Engineer: What surface of the target does this binder cover?

Analyst: A helical face of a DUF465 domain-containing protein, formed by stretches near both ends of its chain, where hydrophobic side chains lie among charged ones.

Engineer: The target sequence is MAELLEENLGAEIERLVAEHRRYSQRLEELMGKPYLSAEEQMEEVRMKKLKLHAKDLISALEHRAAAVA

The starting antibody Fv, with each chain numbered sequentially, is VH: QVQLQESGPGLVKPSETLSLTCTVSGYSSSSLFSLGWIRQPPGKGLEWIGSIFLGSSTYYNPSLKTRVTISVDTSKNQFSLKLSSVTAADTAVYYCARGDLKVDLERSVFVLTSVIWGQGTMVTVSS VL: QSALTQPPSASGSPGQSVTISCTGTSSNIGRYDSVSWYQQHPGKAPKLMIYEVSKRPSGVPDRFSGSKSGNTASLTVSGLQAEDEADYYCSSLAGSSTWVFGGGTKLTVL

Predicted complex (target, then binder):
């Protein structure tokens, strides 16, 4: 049971890391532009929030995955 | 301490499927890890074949991807390699390995923190 | 042909230092802090000597050190000893979940 729970935890971490990568790539793309439209400025704020949320979840889950049960 | 041992036929005929099993024993304190296959042709260097993350995601060397399948049998503490349509170029020592992982958030990837290798098994592709 | 370029050989006398290079691209070594170094004695499985560019696993002596600059990683073996004679391989991430190795360097202790 504990190993199966930890396997599900690993899959969730992997999914969140992929989401974090997607947000990071979009932010890099926006930062490479000479100026941002109003829509792009709103998107930048949203991507920063989503990236931060994913980071917090990854950190919490990684600590749990590293712990000895 | 984790220990790995490869097993399978040492001789495979051309065009057939190479099939190997790795038996994993012992326990690590980390539950975030990958299981992988690496090969080394005689007198040559190491080549990563592919890995399976403990979430059932598989990743393969692009040069081999169409011919490779890696799978896990958790009930037997084993994972396997199947390499189809083999030729003499697939003659090599095949190693299995376990790598502990951590997240590198700056680059949004997993990186290895520890790697334990099996002893290797020679597979010859010959008629 | 290896994705990462290493010199085919290197040598040094006991007590000296030797540096082995591992050159990749901005898509692998230059992108990620994931360089590992492996030592392989004849007939044996590789052994991890360095991970994450510069970190040593427990039990690896501090005379083994790693670094990188741009697209090139380096393994330095100081205080060279006879048992350091072996093949050395570097590895790196080459994509978000794919790995590549160098072609290997035969280290000879003179």
């Amino acid at each position: 049971m504990a190993e199966l729970l930890e396997e599900n935890l690993g899959a969730e971490i992997e999914r969140l890391v992929a989401e974090h990568r997607r947000y990071s790539q979009r932010l890099e793309e926006l930062m490479g532009k000479p100026y941002l439209s109003a829509e792009e400025q709103m998107e930048e704020v949203r991507m920063k929030k989503l990236k931060l949320h994913a980071k917090d979840l990854i950190s919490a889950l990684e600590h749990r995955a590293a712990a000895v049960a | 301490q984790v220990q790995l041992q490869e097993s399978g036929p040492g001789l495979v005929k051309p065009s057939e499927t190479l099939s190997l099993t790795c038996t994993v024993s012992g326990y690590s304190s980390s539950s975030l890890f990958s299981l992988g296959w690496i090969r080394q042709p005689p007198g040559k260097g190491l080549e990563w074949i592919g890995s399976i993350f403990l979430g059932s995601s598989t990743y393969y060397n692009p040069s081999l991807k169409t011919r490779v399948t890696i799978s896990v049998d958790t009930s037997k503490n084993q994972f396997s390699l199947k390499l189809s349509s083999v030729t003499a170029a697939d003659t090599a020592v095949y190693y299995c390995a376990r790598g502990d992982l951590k997240v590198d958030l700056e680059r949004s990837v997993f990186v290895l923190t520890s790697v334990i290798w099996g002893q290797g098994t020679m597979v010859t592709v010959s008629s | 042909q290896s994705a990462l370029t290493q010199p085919p050989s290197a040598s040094g006398s006991p007590g000296q230092s030797v540096t082995i290079s591992c050159t990749g691209t901005s898509s692998n070594i230059g992108r990620y802090d994931s360089v590992s170094w492996y030592q392989q004695h004849p007939g044996k499985a590789p052994k991890l000597m360095i991970y994450e560019v510069s970190k040593r696993p427990s039990g690896v002596p501090d005379r083994f050190s790693g670094s990188k600059s741009g697209n090139t990683a380096s393994l330095t073996v100081s205080g060279l000893q006879a048992e350091d004679e072996a093949d050395y391989y570097c590895s790196s991430l080459a994509g978000s979940s794919t790995w590549v190795f160098g072609g290997g360097t035969k280290l000879t202790v003179l």

How are mutations judged?

Analyst: Each trial is compared with the reference, the best design so far. All structures and binding effects are computed, not measured.

Engineer: What does heavy p.Val103Lys do?

Analyst: It is predicted to be very damaging. In CDR-H3, Val103 rests against the target's Val17, Ile58 and Glu62, and its backbone hydrogen-bonds to Glu62. The lysine variant has no reliable pose. A long, charged side chain probably suits this largely hydrophobic spot poorly, despite the nearby glutamate.

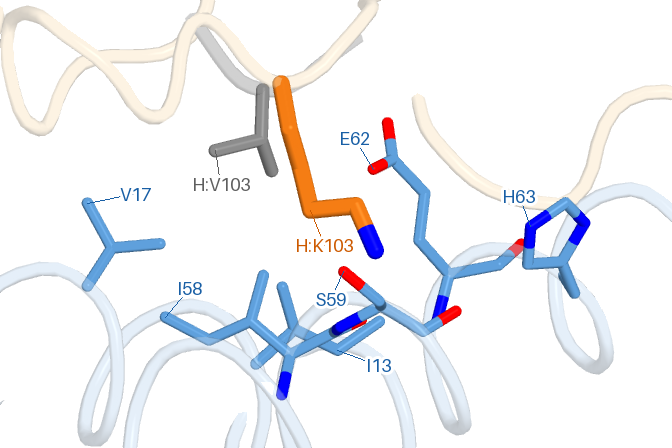
Heavy p.Val103Lys is laid onto the earlier pose near Val17, Ile58 and Glu62, with the old side chain gray, the new one orange and target residues blue. These views use one predicted model apiece and draw its polar contacts as dashes; the text counts only contacts that most of the models share.

Engineer: And heavy p.Ser108Phe, in the same loop?

Analyst: It ranks far worse. Ser108 hydrogen-bonds to the target's His20 and lies against Arg21, which its backbone also bonds to. The variant cannot be placed with confidence. Phenylalanine lacks the hydroxyl and may be too bulky here.

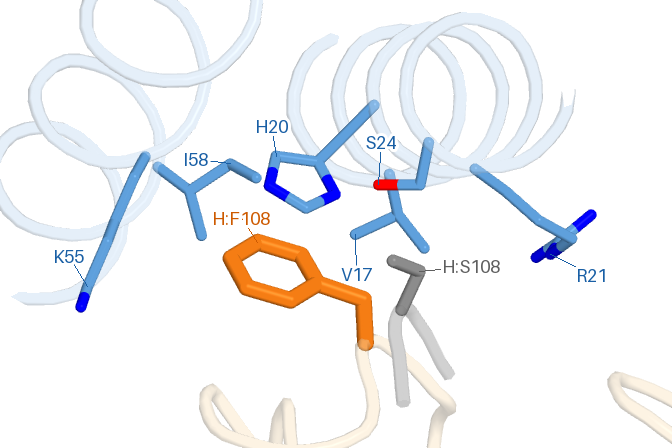
Heavy p.Ser108Phe is shown with the target's His20, Arg21 and Ser24.

Engineer: What about heavy p.Ser29Asn, in CDR-H1?

Analyst: It is predicted to be harmless, with no gain, so the reference stands. Serine grazes the target's Ala66 and Val68, and asparagine grazes Ala66 and Ala69. Such peripheral contact seems to matter little.

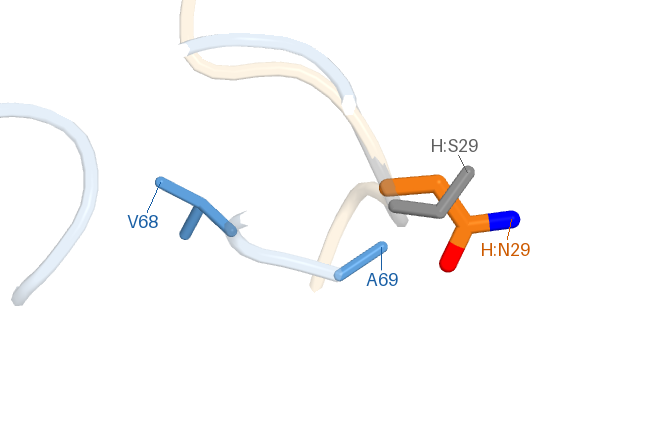
Heavy p.Ser29Asn is shown with the target's Val68 and Ala69.

Engineer: Suppose heavy p.Gly55Asn and p.Lys102Arg come together?

Analyst: The pair is expected to hurt. In CDR-H2, Gly55 skims the target's Glu7 and Ala11, while asparagine skims Leu4, Leu5 and Glu7. At heavy 102, either basic residue only brushes Glu62. These faint contacts don't explain the decline, and neither mutation can be singled out.

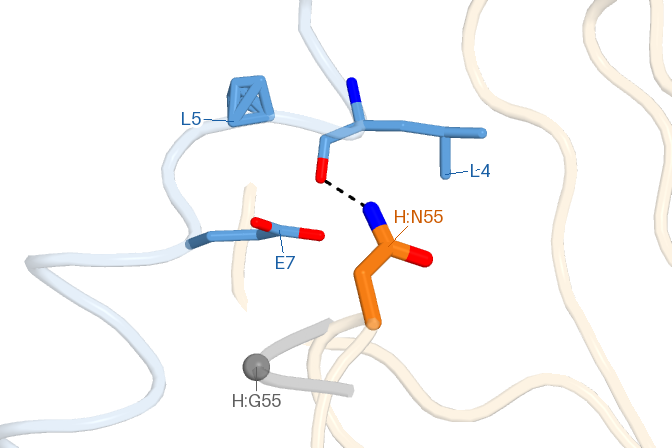
Heavy p.Gly55Asn is shown near the target's Leu4, Leu5 and Glu7, with the old binder laid onto the new pose.

Engineer: How does light p.Arg31Lys fare?

Analyst: It ranks about level and is not kept. This CDR-L1 position stays positively charged and makes no lasting contact with the target either way.

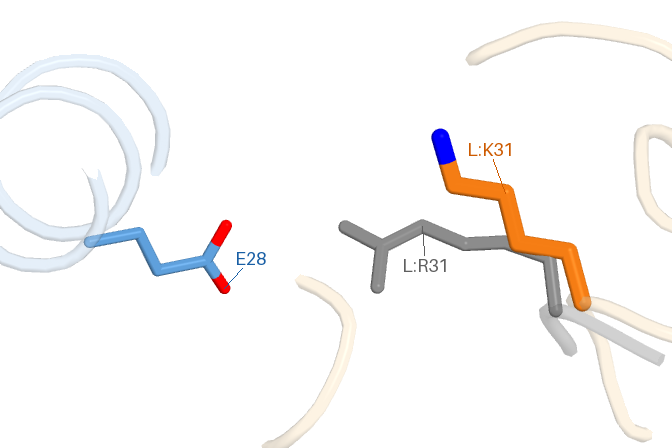
Light p.Arg31Lys is shown with the target's Glu28.

Engineer: What about heavy p.Ser30Leu with light p.Ser96Val?

Analyst: Together they are expected to help, and both enter the reference. Heavy Ser30 has no stable contact, whereas leucine reaches the target's Val68. In CDR-L3, valine lies against the target's Arg21, as serine does. Added nonpolar surface could help at either site, so the credit stays with the pair.

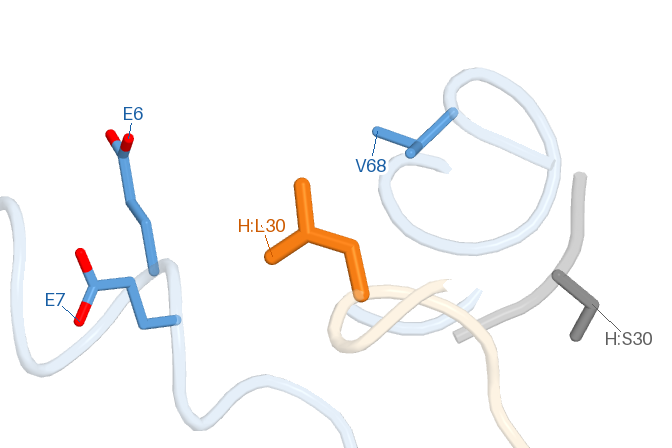
Heavy p.Ser30Leu is shown near the target's Glu6, Glu7 and Val68, with the old binder laid onto the new pose.

Engineer: And heavy p.Phe53Tyr with p.Phe110Tyr?

Analyst: That combination is predicted to be highly harmful. Phe53 leans on the target's Glu14, and Phe110 covers Ile13, Glu14 and Val17. With the tyrosines, no dependable pose emerges. Burying a hydroxyl in a snug site can be costly, but either ring, or both, could be responsible.

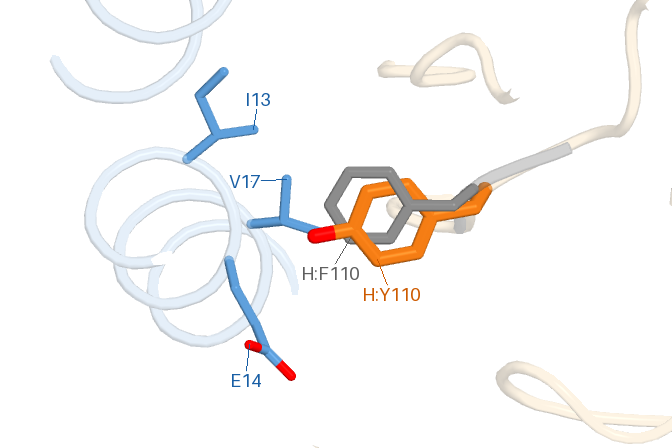
Heavy p.Phe110Tyr is shown with the target's Ile13, Glu14 and Val17.

Engineer: What happens with heavy p.Leu54Gln?

Analyst: It is predicted to be tolerated, without improving on the reference. Both side chains sit against the target's Gly10. Glycine leaves the helix surface open, and a polar residue apparently covers it as well as leucine does.

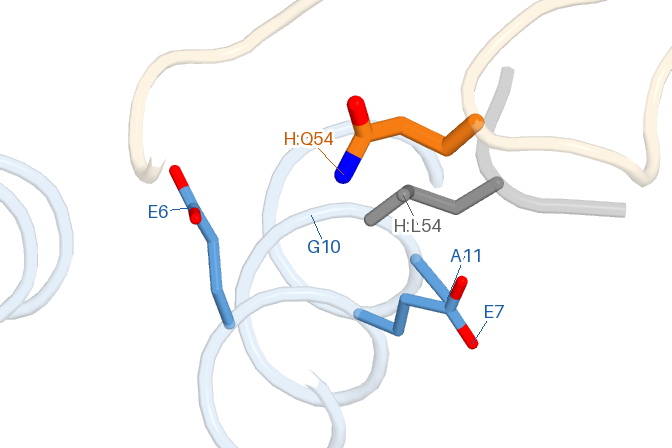
Heavy p.Leu54Gln is shown with the target's Glu7, Gly10 and Ala11.

Engineer: And heavy p.Leu30Ile?

Analyst: The ranking hardly moves, and leucine stays. Isoleucine gives up the contact with the target's Val68 at no evident cost, which suggests that this contact contributes little.

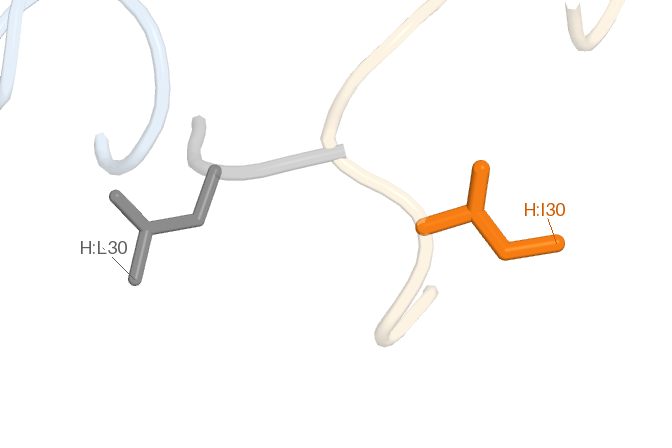
Heavy p.Leu30Ile is shown with the old binder laid onto the new pose and no target residue close enough to draw.

Engineer: What does heavy p.Leu54Phe do?

Analyst: It is predicted to be advantageous and joins the reference. Phenylalanine keeps leucine's contact with the target's Gly10 and extends to Glu14, although heavy Leu30 loses touch with Val68. Since glutamine makes no difference here, the benefit plausibly comes from the broad, flat ring covering more of the helix.

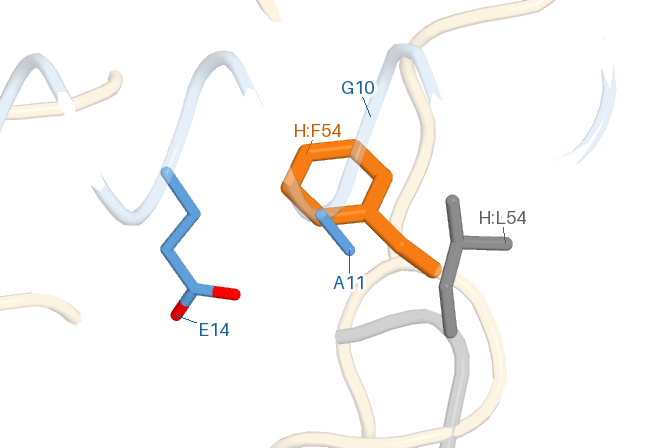
Heavy p.Leu54Phe is shown with the target's Gly10, Ala11 and Glu14.

Engineer: How about heavy p.Phe54Pro plus p.Ser108Asp?

Analyst: They rank worse. Proline still meets the target's Gly10 but no longer reaches Glu14. Aspartate preserves serine's hydrogen bonds to His20 and Arg21 and adds packing against His20. Losing the ring is a plausible cause, but aspartate's own effect cannot be separated out.

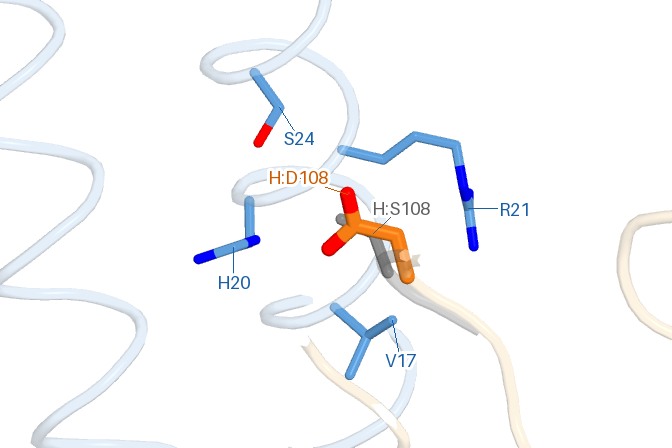
Heavy p.Ser108Asp is shown with the target's Val17, His20 and Arg21.

Engineer: What about heavy p.Leu105His?

Analyst: It is expected to hurt badly. In CDR-H3, Leu105 nestles among the target's His20, Lys55 and Ile58. Histidine keeps Lys55 and Ile58 and hydrogen-bonds to Glu62, but lets go of His20, while heavy Leu30 regains Val68. The new bond apparently cannot replace leucine's hydrophobic fit between the helices.

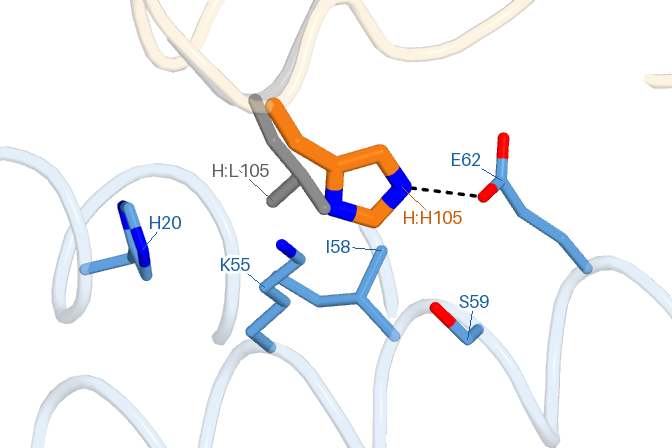
Heavy p.Leu105His is shown with the target's His20, Lys55, Ile58 and Glu62.

Engineer: And heavy p.Val109Phe?

Analyst: This one ranks much worse. Valine only grazes the target's Val17, and phenylalanine grazes Val17 and Arg21. Those contacts don't account for so large a drop, though the ring might disturb the loop between heavy Ser108 and Phe110.

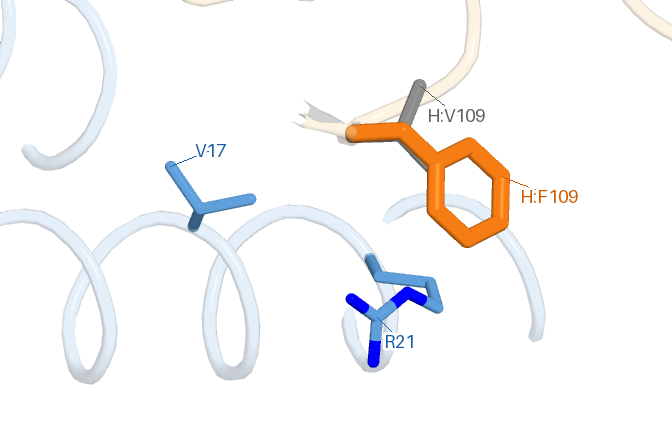
Heavy p.Val109Phe is shown with the target's Val17 and Arg21.

Engineer: What comes of heavy p.Ser108Gln?

Analyst: The prediction is that it is severely damaging. Glutamine lies against the target's His20 and Arg21 and keeps the backbone bond to Arg21, but trades the His20 hydrogen bond for one to Ser24. Heavy Leu30 again meets Val68. Taken with phenylalanine and the less clear aspartate result, this suggests the site prefers a short side chain that bonds to His20.

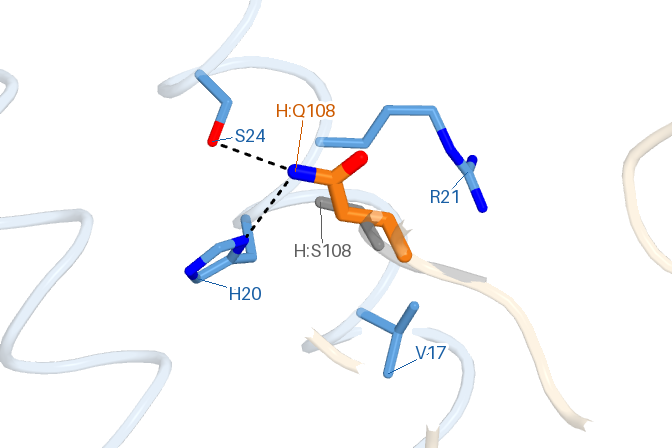
Heavy p.Ser108Gln is shown with the target's His20, Arg21 and Ser24.

Engineer: And heavy p.Leu35Trp?

Analyst: It is predicted to be helpful and becomes part of the reference. Neither residue holds a contact with the target, but the pose shifts. Heavy Ser31 gains the target's Glu7, and heavy Leu32 leaves Ile13 for Leu9 and Val68. The effect looks indirect, perhaps because the larger side chain reseats CDR-H1.

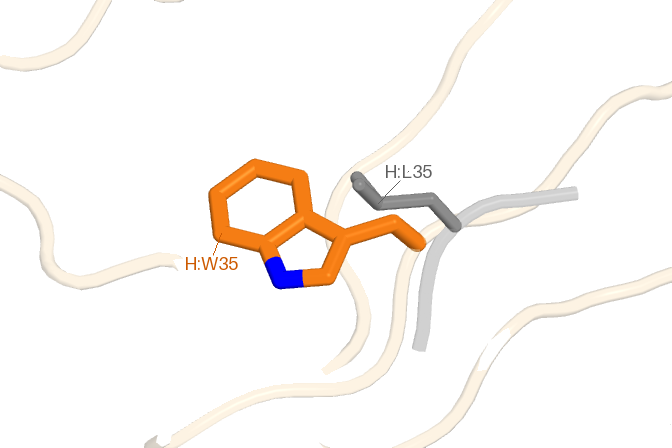
Heavy p.Leu35Trp is shown with no target residue near enough to draw.

Engineer: Which design is best overall?

Analyst: The one carrying heavy p.Ser30Leu, p.Leu35Trp and p.Leu54Phe with light p.Ser96Val. It ranks far better than the start, and its interface is predicted with confidence.

Its sequence is VH: QVQLQESGPGLVKPSETLSLTCTVSGYSSLSLFSWGWIRQPPGKGLEWIGSIFFGSSTYYNPSLKTRVTISVDTSKNQFSLKLSSVTAADTAVYYCARGDLKVDLERSVFVLTSVIWGQGTMVTVSS VL: QSALTQPPSASGSPGQSVTISCTGTSSNIGRYDSVSWYQQHPGKAPKLMIYEVSKRPSGVPDRFSGSKSGNTASLTVSGLQAEDEADYYCSSLAGVSTWVFGGGTKLTVL

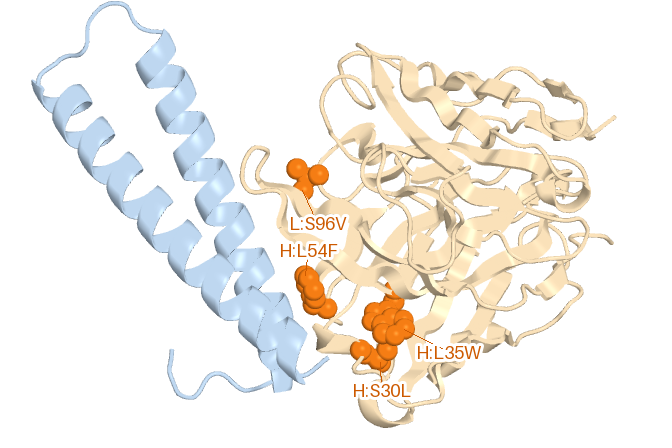
The final complex is shown with the target pale blue, the binder pale orange and the side chains that differ from the start as orange spheres.

Engineer: So what does this target want from a binder?

Analyst: The predictions favor hydrophobic side chains over its Ile13, Val17 and Ile58, supplied by heavy Val103, Leu105 and Phe110. Beside them, they favor small, polar heavy Ser108 bonding to the target's His20 and Arg21, with light Val96 also against Arg21. The target's Glu14 takes hydrogen bonds from heavy Ser57 and Tyr59 and packing from heavy Phe53, while an aromatic ring at heavy 54 spans Gly10 and Glu14. At the edge, heavy Leu32 covers the target's Leu9, Val68 and Ala69, perhaps aided by heavy Trp35.

In the heavy chain, the predictions argue against lysine at 103, histidine at 105, bulky or long replacements at 108, phenylalanine at 109, and paired tyrosines at 53 and 110. They favor preserving the close fit of CDR-H3 and seeking gains in the loops around it.